# A minibinder against a tRNA-specific adenosine deaminase

The target, a tRNA-specific adenosine deaminase from Ignavibacteriota: MNFHQQMMAIALEEAAIAVSKGEVPIGAVITIGDEIIARAHNLTETNKSPLAHAELLAIEKAASVLNEIRLAGCTLYVTLEPCLMCTGGIVLARIEQVFFGCRDPKAGACRTLYEAADDNRLNHQSIVREGIMEEECSAILQNFFQDLRKKKKSK

The starting binder, 78 residues long: GQEEEEEEMERDLKELEKMEKNFNPTERETWQRILEMVRNRRESGGSSESTLQAIILLLKIFLKFVKERREREAQQQQ

In silico complex, binder last:
Amino acid sequence: MNFHQQMMAIALEEAAIAVSKGEVPIGAVITIGDEIIARAHNLTETNKSPLAHAELLAIEKAASVLNEIRLAGCTLYVTLEPCLMCTGGIVLARIEQVFFGCRDPKAGACRTLYEAADDNRLNHQSIVREGIMEEECSAILQNFFQDLRKKKKSK
Amino acid sequence: GQEEEEEEMERDLKELEKMEKNFNPTERETWQRILEMVRNRRESGGSSESTLQAIILLLKIFLKFVKERREREAQQQQ
Repeated sequence: MNFHQQMMAIALEEAAIAVSKGEVPIGAVITIGDEIIARAHNLTETNKSPLAHAELLAIEKAASVLNEIRLAGCTLYVTLEPCLMCTGGIVLARIEQVFFGCRDPKAGACRTLYEAADDNRLNHQSIVREGIMEEECSAILQNFFQDLRKKKKSK
Repeated sequence: GQEEEEEEMERDLKELEKMEKNFNPTERETWQRILEMVRNRRESGGSSESTLQAIILLLKIFLKFVKERREREAQQQQ
């Protein structure tokens, strides 16, 4: 397995931790070179915050580790395609590369609804790669929402 | 059902236990995180099916990665 798959597998570890907390299973990892400098998962329910997405939490941790607002040379791996909010955070943080596992048909802003991470009109463009461990990233979400629907009502 | 998934988890755990002595440091960290998730689920009564499914997914990914690493190293032996 190549380095990018290894990093996405770690993001999936974070997503699994989110499942155990009743959170939507989205995980994120930020690297500089071969070094992991942040990992996070969705905490919107836990923190009662619509902003507590895996990507933004990882960006905040990475900024703290580097003591920088610009994450130059960093790569973000996230299990689900970033929404518009998180894509904005990625660009503002000057992240060099974004890898995501599976598309978000309802909110994806990197390739699905928008192409906001690499729009030439912006002050920064991130390199976007998709489909890393796509089946696994999709499966953890599908399993979570299927189980959530079962708990809401016996069929 | 959940019983079949529990058996699947146990089979994968046993297979990885046989490989444990040869894990590299990164693999040991992943292994310990998985074992902690398994323990925490069992201590909570083992009721969350989505947590069980997430653990199984991680076990399958981890098993695949460990087997592929060992295959690469076997091909590179002098």

The binder's second and third helices meet two helical stretches of the target, roughly Gln5 to Ser20 and Glu136 to Asp147, along with nearby Met1, Arg39 and Met133. All structures and outcomes here are model predictions, untested by experiment. Each candidate carries substitutions in the binder and is compared with the baseline, the best design so far.

## The third helix and the loop before it

The first candidate has histidine in place of Thr30, methionine in place of Arg33, tyrosine in place of Leu58 and asparagine in place of Phe65. Thr30 and Arg33 bond to the target's Glu13, Leu58 rests on Leu12, Glu13 and Ala16, and Phe65 covers Met1, Gln5, Gln6, Ala9 and Met133. This binder is predicted to bind far more weakly than the baseline. No reliable pose emerges, and no single substitution can be blamed.

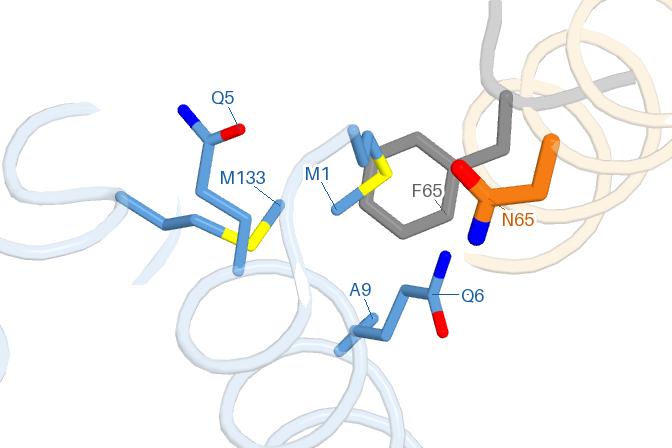
Asparagine (orange) in place of Phe65 (gray), with the target's Met1, Gln5, Gln6, Ala9 and Met133 in blue. Throughout, dashed lines are the polar contacts of just the one model drawn; the text follows the consensus of the predictions, so the two can differ.

Next comes proline in place of Leu57, which lies against the target's Glu136 and Ile140. Against the baseline, it ranks far lower for predicted binding. The model finds no convincing placement, probably because proline, lacking a backbone NH, disrupts the helix.

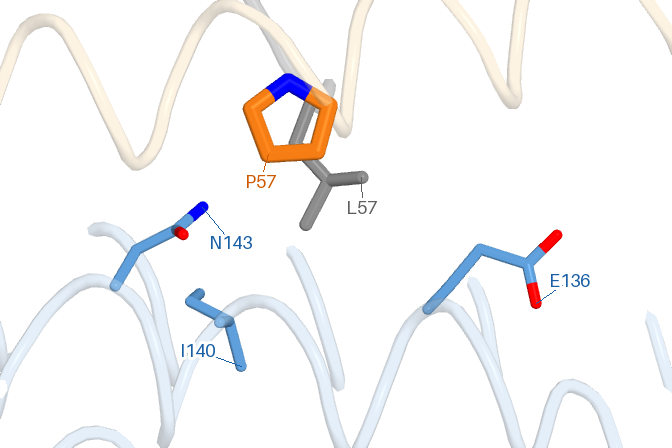
Proline in place of Leu57, near the target's Glu136, Ile140 and Asn143.

Methionine in place of Phe65 changes the residue covering the target's Met1 and its neighbors. Once it is introduced, the design becomes a far tighter binder in the model, and the new baseline. Met65 touches only Met1 and Gln6, while the binder's Ile61 now reaches Met1 too. A flexible chain may let the helix settle better than a rigid ring does, though the contacts alone do not explain so large a gain.

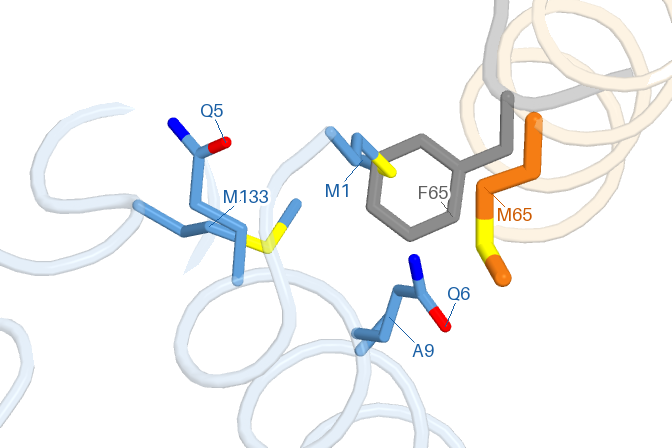
Methionine in place of Phe65, near the target's Met1, Gln6 and Met133.

Another candidate combines glutamine in place of Glu49, tyrosine in place of Ser50, histidine in place of Leu58 and leucine in place of Ile61. On the target, Glu49 pairs with Lys150, Ser50 hydrogen-bonds to Asp147, Leu58 contacts Leu12, Glu13 and Ala16, and Ile61 meets Met1, Met133 and Glu136. With these in place, predicted binding is far weaker. The pose is uncertain; crowding at 50 and polarity at 58 are possible causes.

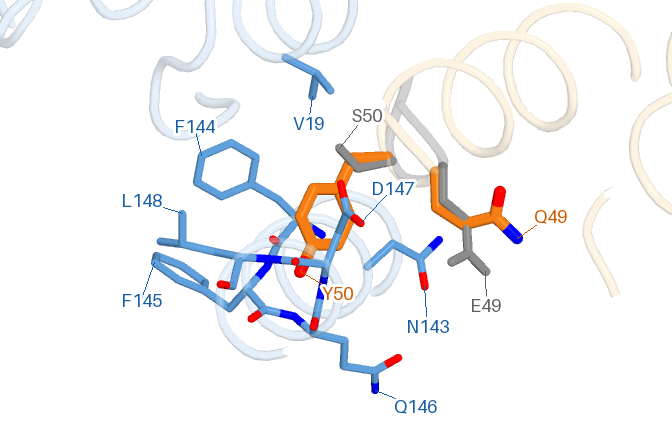
Tyrosine in place of Ser50 and glutamine in place of Glu49, overlaid on the baseline's pose near the target's Asn143, Phe144 and Asp147.

Now take valine in place of Glu49, arginine in place of Leu57, methionine in place of Leu58 and lysine in place of Arg72. The first three touch the target's Lys150, Ile140 and Leu12 respectively, among others; Arg72 has no lasting contact. Of the two designs, this candidate is expected to bind far more weakly. It has no dependable pose, and a charge beside nonpolar Ile140 is one suspect among several.

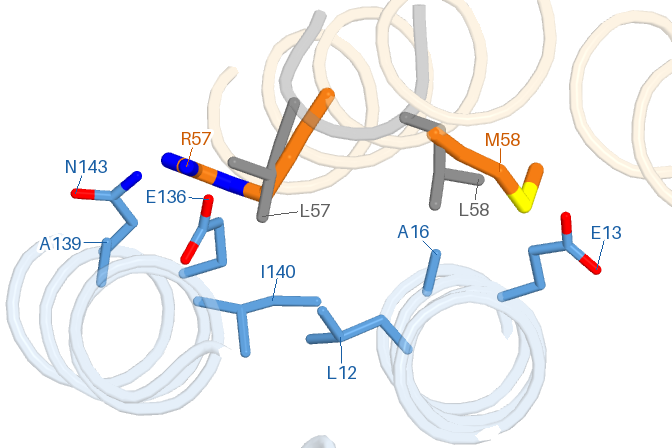
Methionine in place of Leu58 and arginine in place of Leu57, near the target's Leu12, Ala16, Glu136 and Ile140.

Asparagine in place of Ser48 alters a loop residue that grazes the target's Asp147. With it included, the binder should track the baseline closely in predicted affinity. Asn48 only brushes Asp147 and Lys151, apparently too lightly to matter, and is not kept.

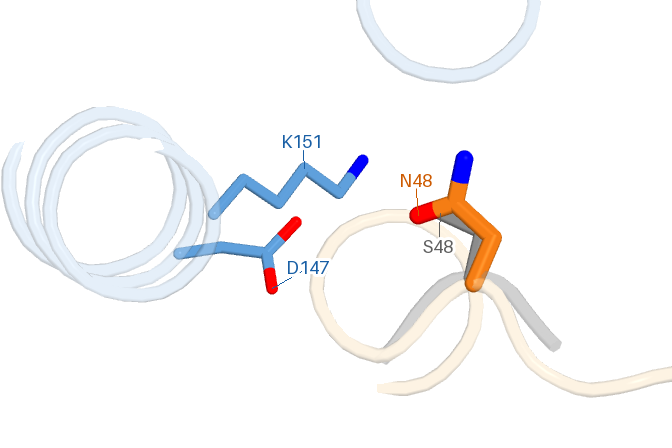
Asparagine in place of Ser48, near the target's Asp147 and Lys151.

## The middle of the interface and its margins

Glycine in place of Ala54 removes a methyl group nestled among the target's Ala16, Val19 and Ile140. This binder is computed to bind far more weakly. No clear pose remains; glycine likely both leaves a gap and loosens the helix.

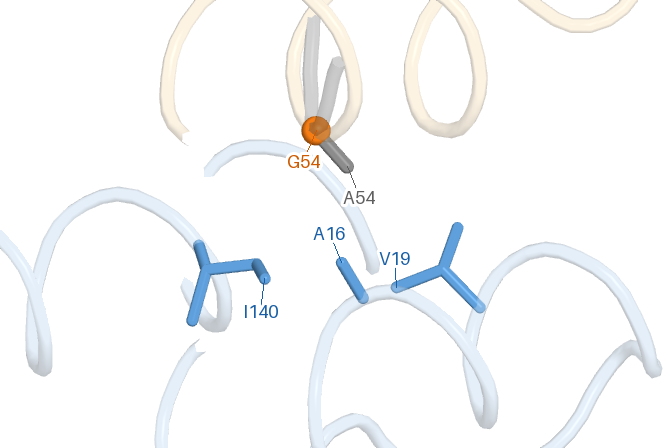
Glycine in place of Ala54, near the target's Ala16, Val19 and Ile140.

Asparagine in place of Thr30 changes a residue that hydrogen-bonds to the target's Glu13 and rests against it. Compared with the baseline, it ranks lower for predicted binding. Asn30 scarcely reaches Glu13, and the binder's Leu58 loses contact with Leu12. A short hydroxyl side chain seems better placed for this carboxylate than an amide.

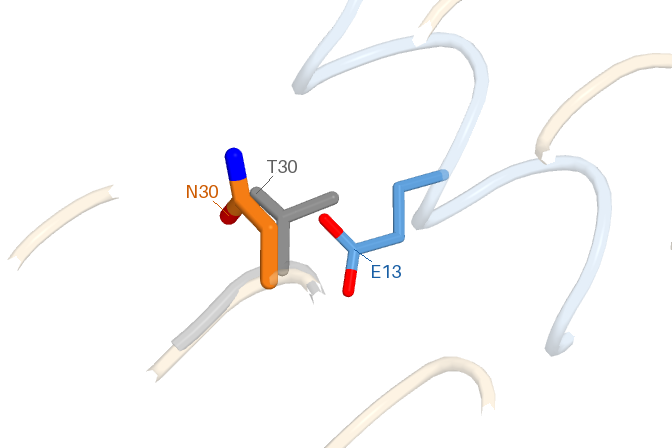
Asparagine in place of Thr30, beside the target's Glu13.

The next candidate has alanine in place of Met37, arginine in place of Ser48, glycine in place of Ser50 and leucine in place of Ala54. Met37 and Ala54 both touch the target's Ala16, while the serines lie by Asp147. Once these are introduced, the design becomes a far weaker binder in the model. It cannot be placed reliably. Leucine may overfill the space at 54, but the other substitutions could contribute.

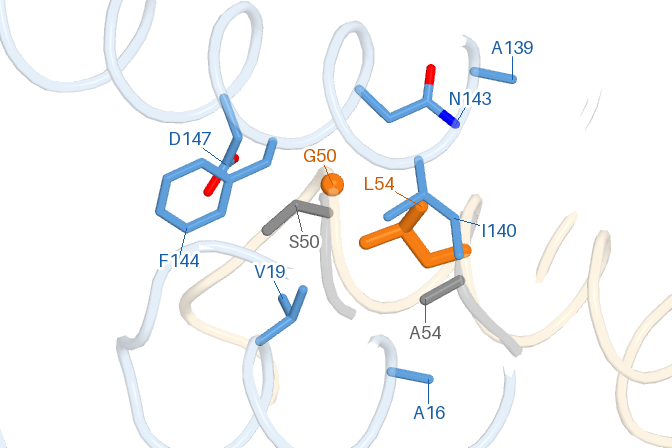
Leucine in place of Ala54 and glycine in place of Ser50, near the target's Ala16, Val19, Ile140 and Asp147.

Leucine in place of Arg72 changes a residue with no regular target contact. With it in place, predicted binding is about the same. Leu72 also stays clear of the target, which probably explains the tie, and the baseline stands.

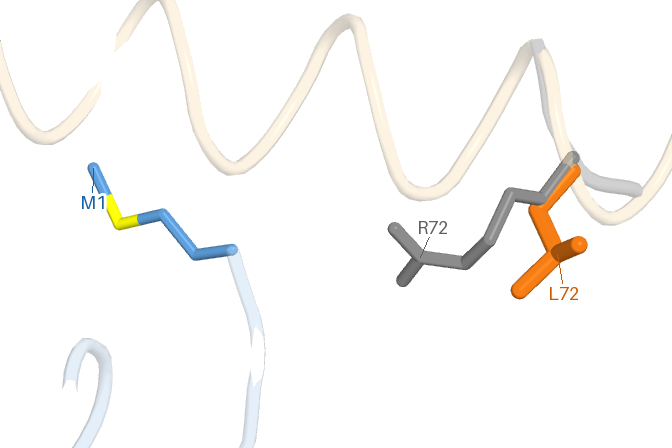
Leucine in place of Arg72, with the target's Met1.

## The second helix and neighboring contacts

Leucine in place of Met37 changes a side chain lying on the target's Ala16. Set against the baseline, this candidate is predicted to bind tighter, and it is carried forward. Leu37 touches both Ala16 and Ile17, suggesting that a branched chain covers this nonpolar patch more fully.

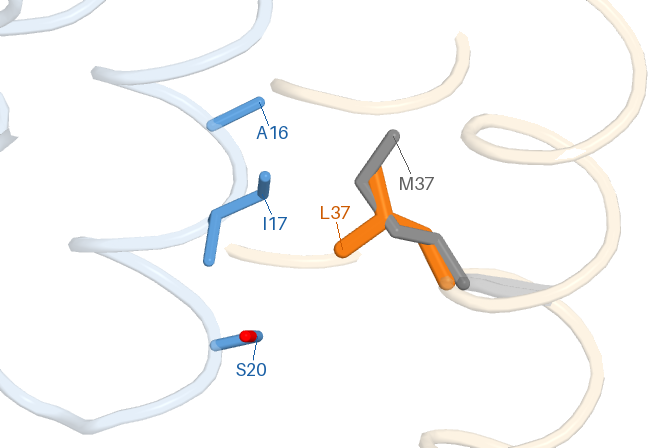
Leucine in place of Met37, near the target's Ala16, Ile17 and Ser20.

Then come serine in place of Thr30, alanine in place of Ser50, isoleucine in place of Leu57 and arginine in place of Lys64. Thr30 and Ser50 hydrogen-bond to the target's Glu13 and Asp147 respectively, Leu57 touches Glu136 and Ile140, and Lys64 by now has no stable contact. With all four included, the binder is expected to outbind the baseline, and replaces it. Ser30 keeps its hydrogen bond, Ala50 rests on Asp147 without one, Ile57 adds Ala139, and Arg64 reaches Met1. Extra packing may help, but the credit cannot be divided.

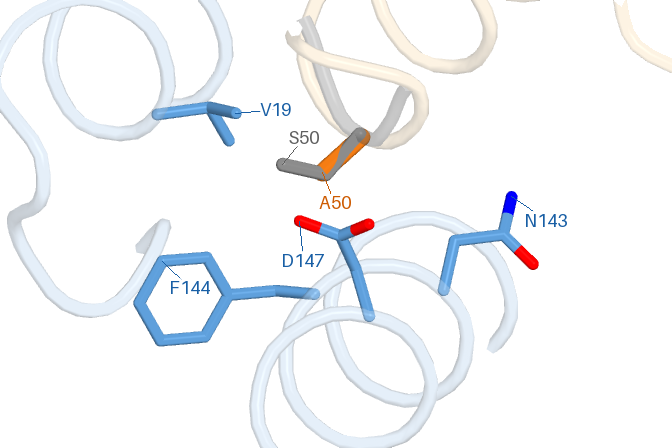
Alanine in place of Ser50, near the target's Val19, Phe144 and Asp147.

Another candidate has glutamine in place of Leu35, alanine in place of Glu36, alanine in place of Thr51 and asparagine in place of Gln77. Only Thr51 meets the target, skimming Val19 and Ser20. This binder is predicted to bind about as strongly as the baseline, which stays. Ala51 grazes Val19 and the binder's Ala50 gains Phe144, apparently to little effect.

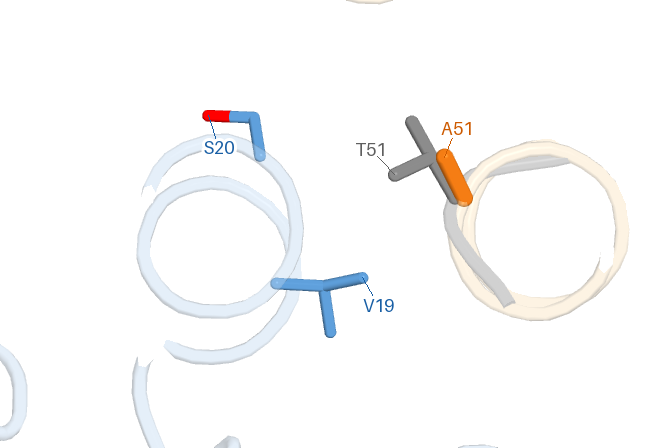
Alanine in place of Thr51, near the target's Val19 and Ser20.

Aspartate in place of Arg33 reverses a charge that forms a salt bridge with the target's Glu13 and lies against the like-charged Arg39. Beside the baseline, it ranks lower for predicted binding. Asp33 pairs with Arg39 but no longer packs against it, and puts a negative charge near Glu13. Complementing Glu13 appears to matter more.

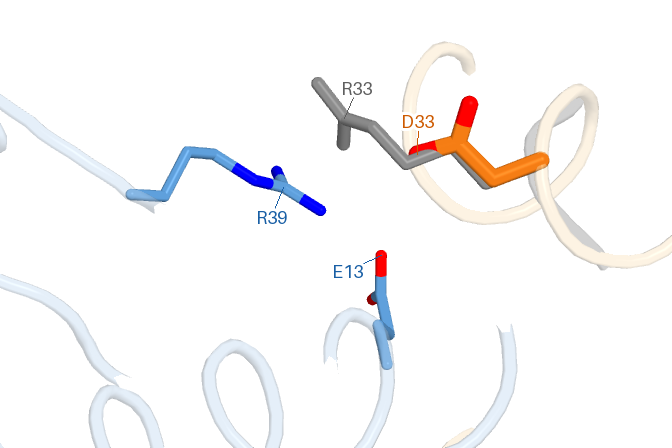
Aspartate in place of Arg33, near the target's Glu13 and Arg39.

## The rim and the surface around Met1

Asparagine in place of Ser48 returns, in a baseline where the serine has no persistent target contact. Once it is introduced, the binder is modelled as neither tighter nor weaker. Asn48 makes only glancing contact with Val19, Asp147 and Lys151, and is again left out.

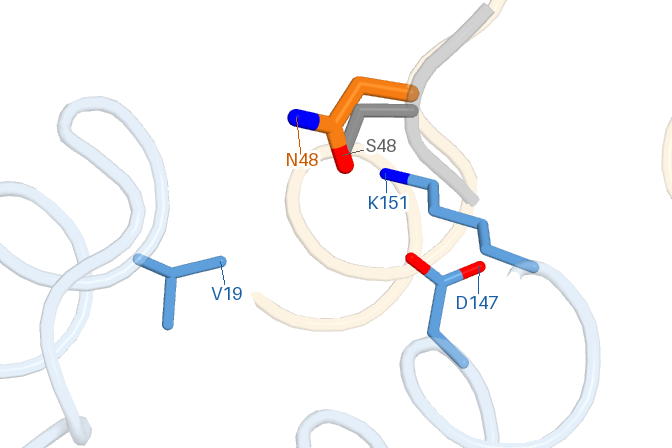
Asparagine in place of Ser48, near the target's Val19, Asp147 and Lys151.

Next are arginine in place of Glu7, alanine in place of Lys18, arginine in place of Leu35 and lysine in place of Arg64. Only Arg64 touches the target, at Met1. With these in place, predicted binding is about the same, so the baseline holds. None of the new residues makes a lasting contact, suggesting that the Arg64 contact is dispensable.

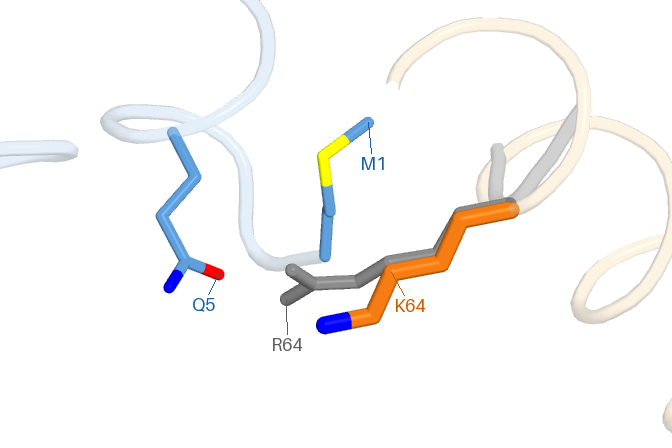
Lysine in place of Arg64, near the target's Met1 and Gln5.

Lysine in place of Arg42 and glutamate in place of Arg70, both off the interface, join alanine in place of Thr51 and lysine in place of Arg64, which lie by the target's Val19 and Met1 respectively. Candidate and baseline are expected to bind alike, and nothing is carried forward. Ala51 still brushes Val19 and Lys64 lets go of Met1, so these rim positions again look tolerant.

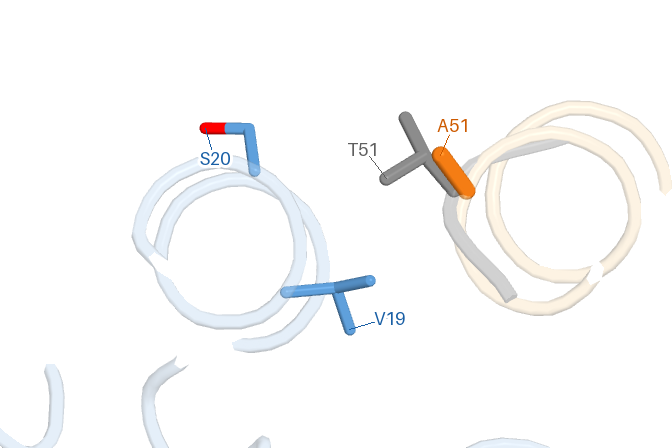
Alanine in place of Thr51, beside the target's Val19 and Ser20.

Now consider glutamine in place of Leu37, tyrosine in place of Thr51, serine in place of Gln53 and tyrosine in place of Ile61. On the target, Leu37 covers Ala16 and Ile17, Thr51 skims Val19 and Ser20, Gln53 touches Asn143, and Ile61 meets Met1, Met133 and Glu136. With these included, the binder is predicted to underperform the baseline by a wide margin. Tyr51 reaches Ser20, Ser53 keeps Asn143, Tyr61 trades Met1 for Ala9, and Arg64 pairs with Glu136. However, Gln37 hardly touches its patch, Ser30 and Glu68 lose hydrogen bonds to Glu13 and the Met1 backbone, and Arg33 stops packing against Arg39. The bulky rings may shift the binder, though no substitution is isolated.

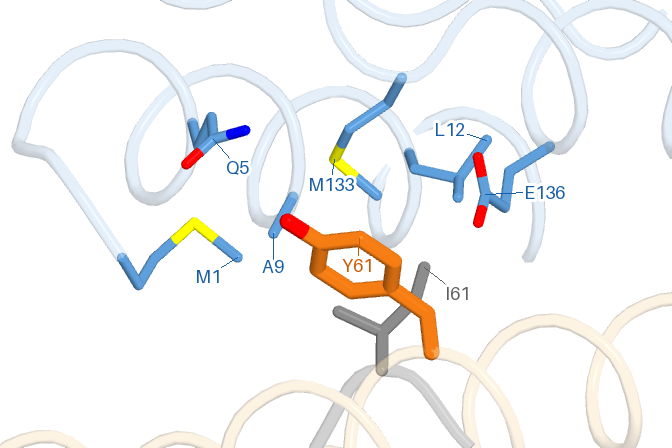
Tyrosine in place of Ile61, near the target's Met1, Ala9, Met133 and Glu136.

## What this target wants from a binder

The best design carries Ser30, Leu37, Ala50, Ile57, Arg64 and Met65. It is predicted to bind far more strongly than the start, with a confidently modelled interface.

Its sequence: GQEEEEEEMERDLKELEKMEKNFNPTERESWQRILELVRNRRESGGSSEATLQAIIILLKIFLRMVKERREREAQQQQ

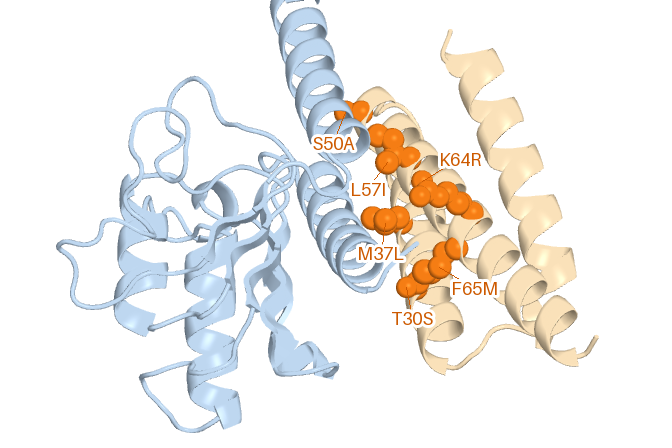
The final complex, with the target pale blue, the binder pale orange and side chains that differ from the start as orange spheres.

The predictions favor compact, nonpolar side chains along the center: alanine at binder position 54 against the target's Ala16 and Ile140, leucine at 37 over Ala16 and Ile17, and methionine rather than phenylalanine at 65 by Met1. Isoleucine or leucine at 57, Leu58 and Ile61 complete this surface, although the evidence for 58 and 61 comes only from combined substitutions.

At the target's Glu13, the predictions favor a small hydroxyl residue at 30 and a positive charge at 33. Near Asp147, position 50 accepts serine or alanine. The best design also keeps Glu49 paired with the target's Lys150 and Glu68 bonded to the Met1 backbone, though neither is tested alone. Positions 48, 51, 64 and 72 tolerate some change with little predicted effect.

The models argue against glycine at 54, proline at 57, asparagine at 30 and aspartate at 33. Less certainly, they also suggest avoiding bulky or polar replacements within the nonpolar center.